Interviewer: How does an antibody hold a site where arginines, which like water or an acidic partner, sit beside prolines and aromatic rings that invite close packing? That is the problem posed by the transcriptional regulator Rv3488.

The target sequence is: MREFQRAAVRLHILHHAADNEVHGAWLTQELSRHGYRVSPGTLYPTLHRLEADGLLVSEQRVVDGRARRVYRATPAGRAALTEDRRALEELAREVLGGQSHTAGNGT

The starting antibody Fv is: VH: QVQLVQSGAEVKKPGASVKVSCKASGYTFTSEFIHWVRQAPGQGLEWMGYINPRSGKTKYNEKFRGKATMTSDTSASTAYMELSSLRSDDTAVYYCARPNDDSYILAYWGQGTTVTVSS VL: DIVMTQSPSTLSASVGDRVTITCKASQDIKKVLAWYQQKPGKAPKLLISDADTLQSGVPSRFSGSGSGTEFTLTISSLQPDDFATYFCQQLYDTARTFGQGTKLEIK

Backbone model:
């Protein structure tokens, strides 16, 4: 289902924007390095939606001699990231908890 | 199926107001924004703004700030757009539209509501 | 706001013709562009996202191309159902502007 990929892209955006200022061109490269081939036609509207939801804020800046819109997480965005991390940890425990080292009962 | 059904045509005199409704079905109403788009007779499409039904937050195209007021009623799964101080150049078809889930492009449209402002 | 300029404003063509409609952006919008079809008295219908990605249920005779500031919509073999007005829309900026439209008429 493409829903998981969309959620992962959203989580990556919030993750990077929580500690850094990020822009669309950089995010495109970073997501591609992790195997997410997100088109600009998806990435930019996603950034706009996250800002419209109050999870990001942006401003226009000059970065490396180019005008770019940079984003960072708001307090609400950081809270959403914390909730998403907690949910991911629970899912990972349920889905991945049967790994060989955890399946060794009495260890 | 996602469906947006708008209120019927309106004829108003200059100075009056009109409130157009957009009833949503086939999805969780608070999960997606409702956008409004205007089309004057024989003219192109103009994006007017949106409302987030979950929070009630809005964003307006500056051209329509003070003219349009967007609201929603989550219990009725209905978005509203009110136009105030109507003038003859407010005569247009007004559409509500919902973005698709993945790229937020306006994929689902209401049938349009014709508002005619005449003396 | 980003200005979207379509050409031509009106295009006369016959069934079977290949037609091309152009949309120019006032600044670089990457590929963050959609194409819509609108018939008289009807709501717009989304045809293409990401400048070149055909939407489900749209006939394959429609195609899009371009990036940056210049984009095209092509209909390879015009059918009677294709006589309509066509709009481009940029989604690169939050003030999502449309082109003024291109009316495709029977010659």
């Amino acid at each position: 289902m493409r829903e998981f990929q969309r959620a992962a892209v959203r989580l990556h955006i919030l993750h990077h924007a929580a500690d850094n200022e990020v822009h669309g061109a950089w995010l495109t490269q970073e997501l591609s390095r992790h195997g997410y081939r997100v088109s600009p036609g998806t990435l930019y509207p996603t950034l706009h939606r996250l800002e419209a939801d109050g999870l990001l804020v942006s401003e226009q800046r000059v970065v490396d001699g180019r005008a770019r819109r940079v984003y960072r997480a708001t307090p609400a965005g950081r809270a959403a990231l914390t909730e998403d991390r907690r949910a991911l940890e629970e899912l990972a425990r349920e889905v991945l908890g049967g790994q060989s080292h955890t399946a060794g009962n009495g260890t | 199926q996602v469906q947006l059904v708008q209120s019927g045509a309106e004829v108003k005199k200059p100075g009056a107001s009109v409130k157009v409704s957009c009833k949503a079905s086939g999805y969780t109403f608070t999960s997606e924004f409702i956008h409004w788009v205007r089309q004057a007779p024989g003219q192109g499409l103009e994006w007017m703004g949106y409302i987030n039904p979950r929070s009630g937050k809005t964003k307006y195209n500056e051209k329509f700030r003070g003219k349009a007021t967007m609201t929603s009623d989550t219990s009725a799964s209905t978005a509203y757009m009110e136009l105030s101080s109507l003038r003859s150049d407010d005569t247009a078809v007004y559409y509500c539209a919902r973005p698709n889930d993945d790229s937020y492009i306006l994929a689902y449209w209401g049938q349009g509501t014709t508002v005619t402002v005449s003396s | 706001d980003i200005v979207m300029t379509q050409s031509p404003s009106t295009l006369s063509a016959s069934v079977g013709d290949r037609v091309t409609i152009t949309c120019k952006a006032s600044q670089d919008i990457k590929k963050v562009l959609a194409w819509y079809q609108q018939k008289p008295g009807k709501a717009p219908k989304l045809l293409i996202s990401d400048a070149d990605t055909l939407q489900s249920g749209v006939p394959s005779r429609f195609s899009g191309s371009g990036s940056g500031t210049e984009f095209t919509l092509t209909i390879s073999s015009l059918q009677p159902d294709d006589f309509a007005t066509y709009f481009c829309q940029q989604l690169y900026d939050t003030a999502r502007t449309f082109g003024q439209g291109t009316k495709l008429e029977i010659k």

Designer: It has to match both charge and shape. All structures and outcomes here are computed predictions, plausible but not verified by measurement. H: and L: mark the binder's heavy and light chains, target residues have no prefix, and numbering is sequential along each chain. Each trial alters the template, meaning the best design so far.

Interviewer: Is the H:K57L variant predicted to bind more tightly than the starting design?

Designer: No, predicted binding is essentially unchanged. H:K57, in CDR-H2, only grazes A52, and leucine finds no lasting contact, so there seems little to lose. The binder sits differently in the model, but the template stays as it is.

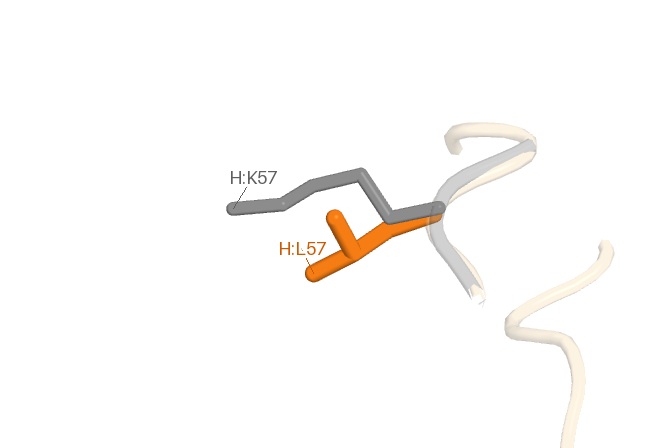
H:K57L with the old binder laid onto the new pose, old side chain gray and new orange; target residues, blue in close-ups, are too distant to appear. Dashes in these pictures mark polar contacts in a single prediction; the description keeps to bonds found in a majority of the models.

Interviewer: Is L:V32I with L:Y92F harmful or helpful to the complex?

Designer: Very harmful, by prediction. L:V32 in CDR-L1 rests against P40, G41, Y44 and P45, while L:Y92 in CDR-L3 lies against Y44 and hydrogen-bonds to H48 through its own backbone. The variant cannot be placed reliably. Isoleucine may crowd a snug spot, or the tyrosine hydroxyl may matter.

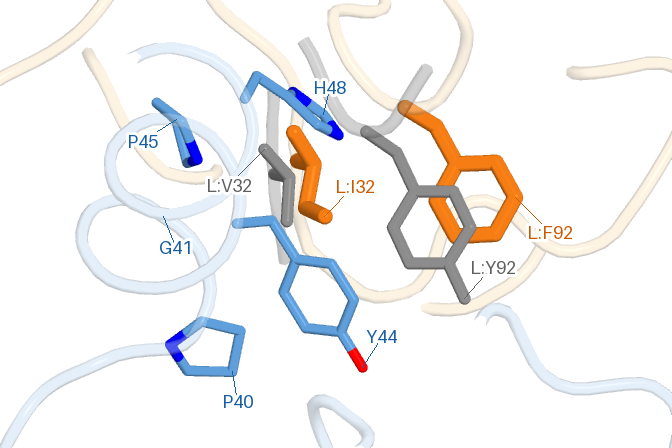
L:V32I and L:Y92F laid onto the earlier pose, with P40, G41, Y44, P45 and H48.

Interviewer: Would you expect L:R96Y to loosen the binder's hold?

Designer: No, it tightens the predicted hold, and it enters the template. The CDR-L3 arginine only brushes P45, whereas tyrosine lies against H48 and hydrogen-bonds to it. Shedding a positive charge may also suit this arginine-rich site.

Elsewhere, H:E32 gains a salt bridge to R6, H:Y50 bonds to the H48 backbone, and H:K57 meets D53. In exchange, the H:S31 backbone lets go of R49, H:F33 leaves A52, and H:D102 leaves R6.

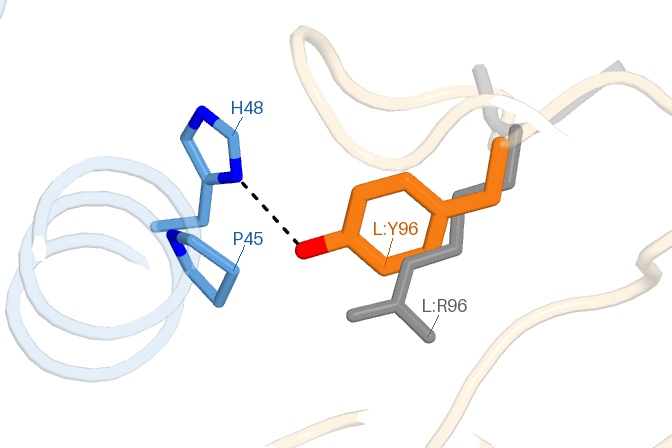
L:R96Y with P45 and H48.

Interviewer: Is H:Y50I with L:Y92L an improvement over that template?

Designer: No, it is predicted to be a long step backward. H:Y50 in CDR-H2 bonds to the H48 backbone and leans on R49 and A52, and L:Y92 covers Y44. No dependable pose emerges. Isoleucine has no hydroxyl to offer and both rings disappear, so either substitution could be responsible.

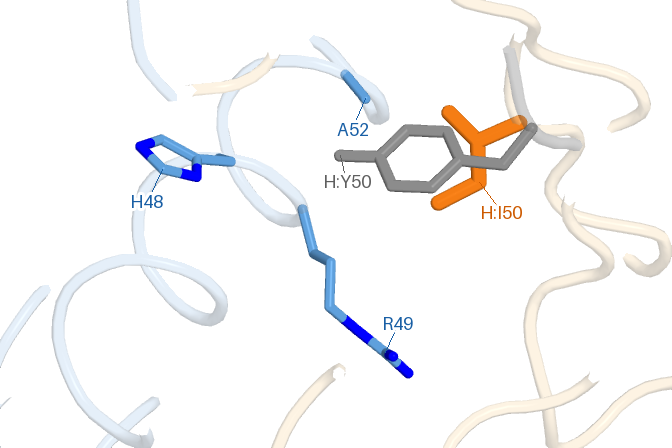
H:Y50I laid onto the earlier pose, with H48, R49 and A52.

Interviewer: Is the binder improved by L:K30S with L:Q55E?

Designer: It appears so in the prediction, and both are carried forward. L:K30 in CDR-L1 rests on P40, which serine hardly reaches. Neither glutamine nor glutamate at L:55, in CDR-L2, keeps a target contact, so direct contacts don't explain the gain.

Nearby, L:V32 regains its contact with Y44, and L:D50 its hydrogen bonds to S39 and the G41 backbone, all seen in the starting design. Both substitutions make the binder more negative, which plausibly suits a basic site, but neither can take sole credit.

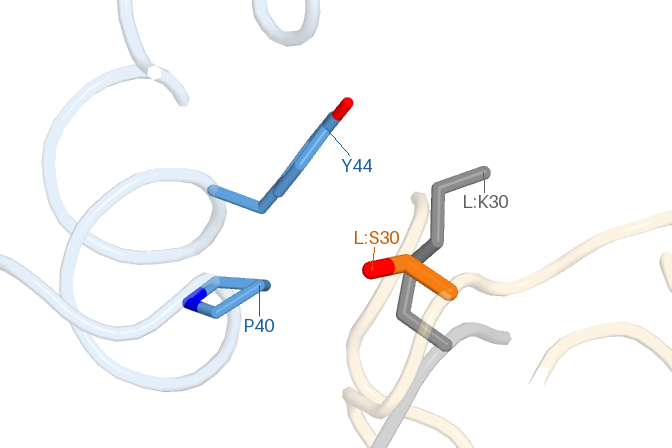
L:K30S with P40 and Y44.

Interviewer: Would H:P99W with H:S103L tighten or loosen the grip?

Designer: Loosen it sharply, in the model. These CDR-H3 residues are at the margin of contact, H:P99 near R49 and H:S103 near R6 and T42. The variant's placement is uncertain. Bulkier side chains may not fit, or removing proline may reshape the loop.

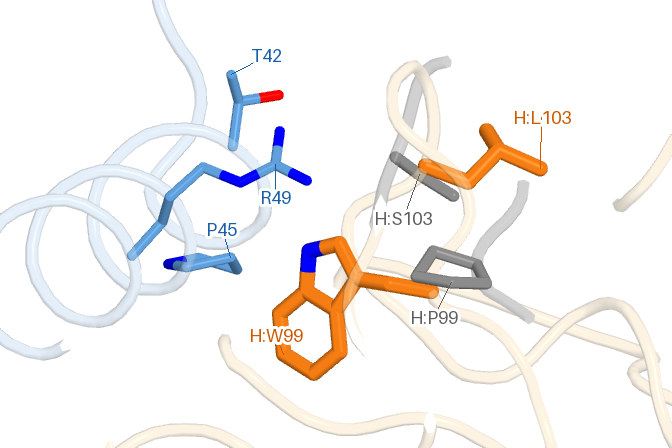
H:S103L and H:P99W with T42, P45 and R49.

Interviewer: Does a variant with H:K57L and H:D101E bind more tightly than the template?

Designer: No, predicted binding is much weaker. H:K57 now lies against D53, so its earlier tolerance of leucine need not hold. H:D101 in CDR-H3 bonds to R6 through its backbone, which glutamate could also do unless the loop shifts. Without a trustworthy pose, the cause stays open.

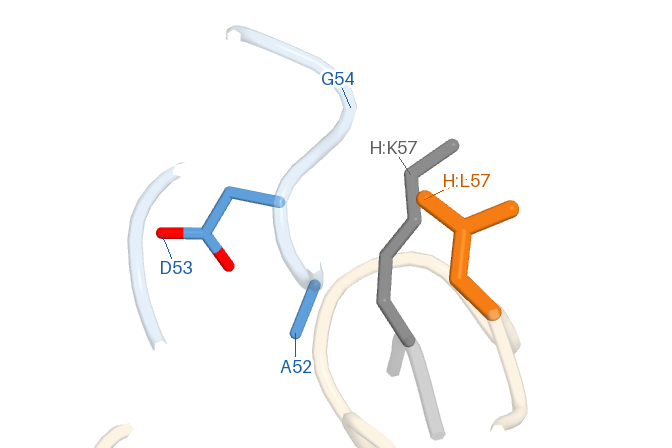
H:K57L with A52, D53 and G54.

Interviewer: Does L:D93H help or harm the complex?

Designer: It harms the modelled complex severely. L:D93 in CDR-L3 forms a salt bridge with R69, and the histidine variant has no convincing fit. This substitution comes alone, so the loss belongs to this position. A bulkier, mostly neutral ring is probably a poor replacement for a carboxylate facing arginine.

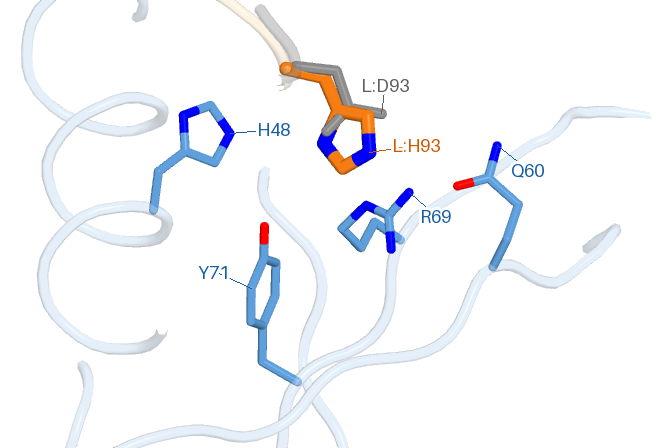
L:D93H laid onto the earlier pose, with H48, Q60, R69 and Y71.

Interviewer: Would you expect L:Y92R with L:Y96F to loosen the hold?

Designer: Yes, the predicted hold loosens greatly. In the template, L:Y92 covers Y44 and both tyrosines engage H48; the new contacts cannot be read with confidence. Phenylalanine lacks the hydroxyl for L:Y96's hydrogen bond, and arginine brings positive charge toward a basic surface. Either could hurt.

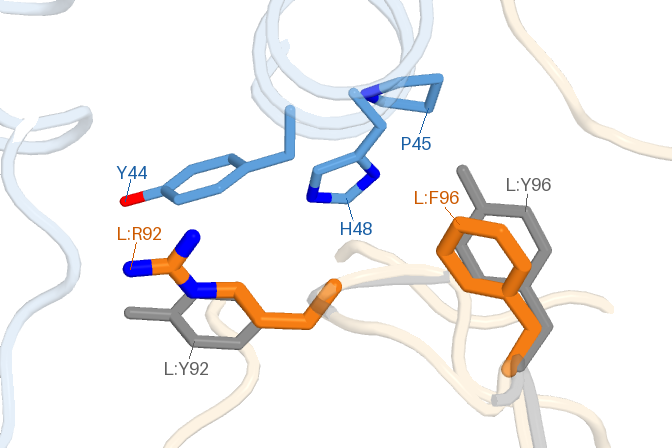
L:Y92R and L:Y96F laid onto the earlier pose, with Y44, P45 and H48.

Interviewer: Is H:Y104Q with L:D93T an improvement on the template?

Designer: No, it is a large computed setback. H:Y104 in CDR-H3 hydrogen-bonds to R6 and nestles among R6, T42, P45 and R49, while L:D93 pairs with R69. The variant has no well-defined position. Glutamine probably cannot fill the ring's space, and threonine cannot form a salt bridge.

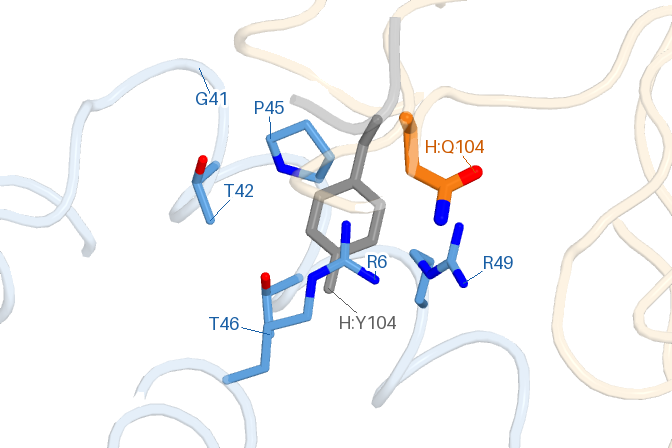
H:Y104Q laid onto the earlier pose, with R6, G41, T42, P45, T46 and R49.

Interviewer: Is the binder improved by H:S55Y with H:D101E?

Designer: It appears not; predicted binding worsens markedly. H:S55 in CDR-H2 hydrogen-bonds to D53, and the H:D101 backbone to R6. No reliable arrangement replaces these, and tyrosine may be too long for serine's job. H:D101E has now featured in two poor variants, which is suspicious without isolating it.

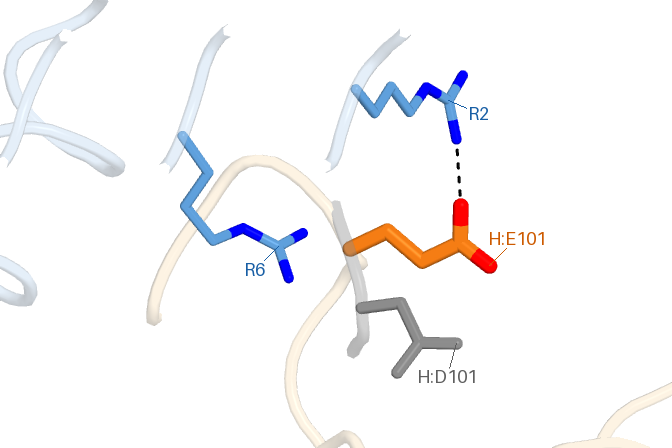
H:D101E with R2 and R6.

Interviewer: Would H:S31T with L:D93P tighten or loosen the grip?

Designer: Loosen it a great deal, the prediction says. H:S31 in CDR-H1 only skims R49, whereas L:D93 holds R69. The new pose is unresolved, but proline removes the charge and constrains the backbone. Given L:D93H, I suspect that position, though H:S31T may contribute.

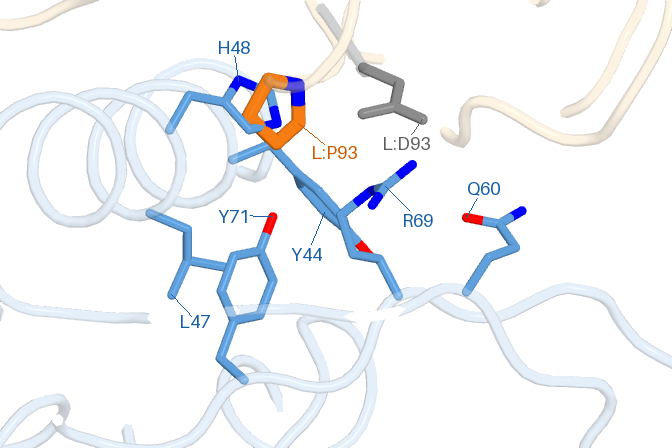
L:D93P laid onto the earlier pose, with Y44, L47, H48, Q60, R69 and Y71.

Interviewer: Does the H:E32D variant bind more tightly than the template?

Designer: No, computed binding is about the same, and the template keeps glutamate. H:E32 in CDR-H1 forms salt bridges with R6 and R49, while the shorter aspartate reaches only R49. That suggests the bridge to R6 adds little here.

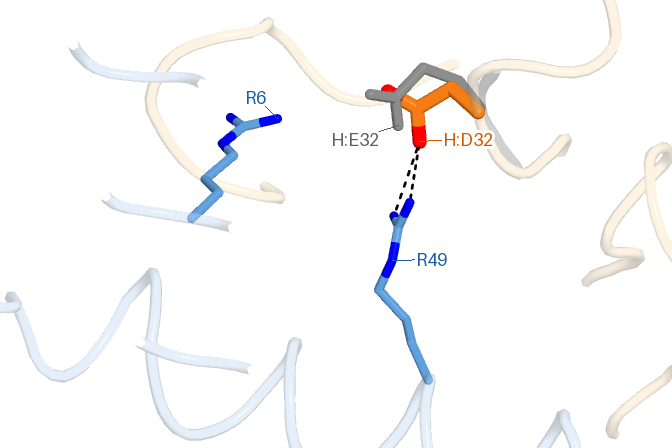
H:E32D with R6 and R49.

Interviewer: Is H:Y104W with L:D50Q helpful or harmful?

Designer: Strongly harmful, as modelled. H:Y104 fits among R6, T42, P45 and R49, and L:D50 in CDR-L2 bonds to S39 and the G41 backbone. Where the variant sits is unclear. Tryptophan may be too broad, and the longer, neutral glutamine may miss aspartate's hydrogen bonds.

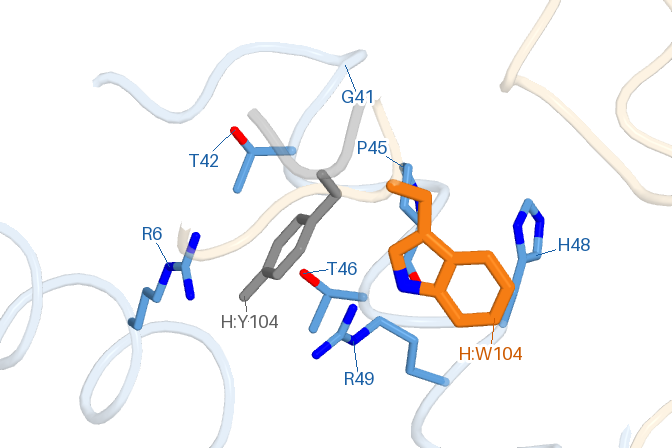
H:Y104W laid onto the earlier pose, with R6, G41, T42, P45, T46, H48 and R49.

Interviewer: Would you expect H:K59E with H:D101N to loosen the hold?

Designer: Yes, the expected hold is far looser. H:K59 in CDR-H2 scarcely meets A52, and H:D101 bonds to R6 through backbone atoms that asparagine shares. With no credible new pose, the contacts don't explain the loss. The pair makes the binder more negative overall, so net charge alone is a poor guide.

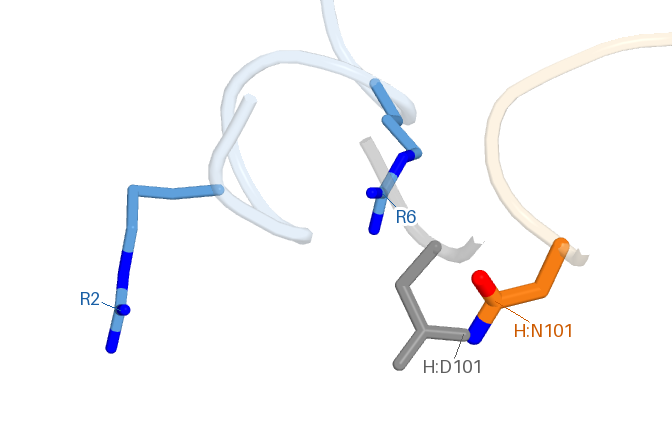
H:D101N with R2 and R6.

Interviewer: Is H:Y104G with L:Y92L an improvement over the template?

Designer: No, it is a big step backward in predicted binding. Leucine preserves L:Y92's contact with Y44 and backbone bond to H48. Glycine gives up H:Y104's bond to R6 and its packing against R6, T42, P45 and R49, making a backbone-to-backbone bond with G41 instead.

H:F33 picks up A52 and the H:D102 backbone bonds to T42, but H:Y50 loses its bond to H48, H:S55 its bond to D53, and L:V32 its contact with G41. The missing H:Y104 ring looks the likelier cause, although every variant that replaces L:Y92 also fares badly.

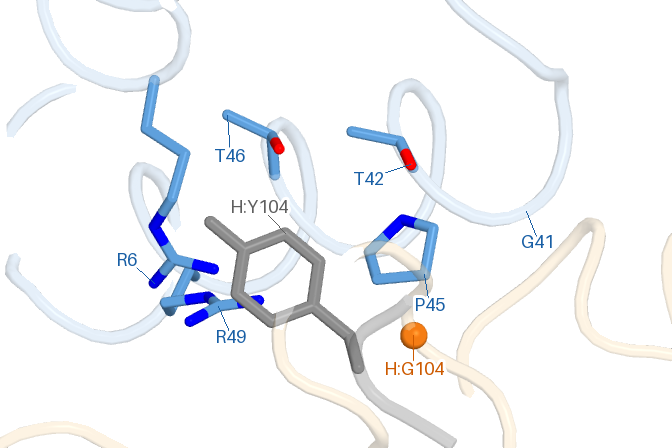
H:Y104G with R6, G41, T42, P45, T46 and R49.

Interviewer: Which design comes out best overall?

Designer: The one carrying L:R96Y, L:K30S and L:Q55E. It is predicted to bind far better than the start, with moderate confidence in its interface.

Its sequence is: VH: QVQLVQSGAEVKKPGASVKVSCKASGYTFTSEFIHWVRQAPGQGLEWMGYINPRSGKTKYNEKFRGKATMTSDTSASTAYMELSSLRSDDTAVYYCARPNDDSYILAYWGQGTTVTVSS VL: DIVMTQSPSTLSASVGDRVTITCKASQDISKVLAWYQQKPGKAPKLLISDADTLESGVPSRFSGSGSGTEFTLTISSLQPDDFATYFCQQLYDTAYTFGQGTKLEIK

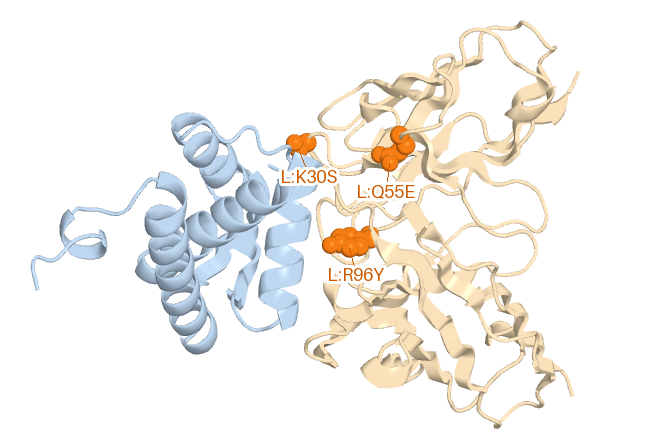
The whole final complex, target pale blue and binder pale orange, with side chains that differ from the start as orange spheres.

Interviewer: What does this target want from a binder?

Designer: The predictions favor aromatic rings against its helical surface and acids facing its arginines. The clearest evidence, from single substitutions, supports tyrosine at L:96 against H48 and aspartate at L:93 against R69. Either acid serves at H:32 beside R49, and H:D102 pairs with R2 in the final model.

Contacts and paired substitutions suggest keeping tyrosine at H:104 among R6, T42, P45 and R49, at H:50 by H48 and A52, and at L:92 on Y44. Compact side chains complete the modelled interface: L:V32 against P40, G41 and Y44, L:D50 bonding to S39 and G41, and H:N52 and H:S55 bonding to D53.

The predictions argue against removing the acid at L:93 and, less conclusively, against replacing those tyrosines, altering H:D101 or adding bulk to CDR-H3. Negative charge appears useful, but its placement seems to matter more than its total.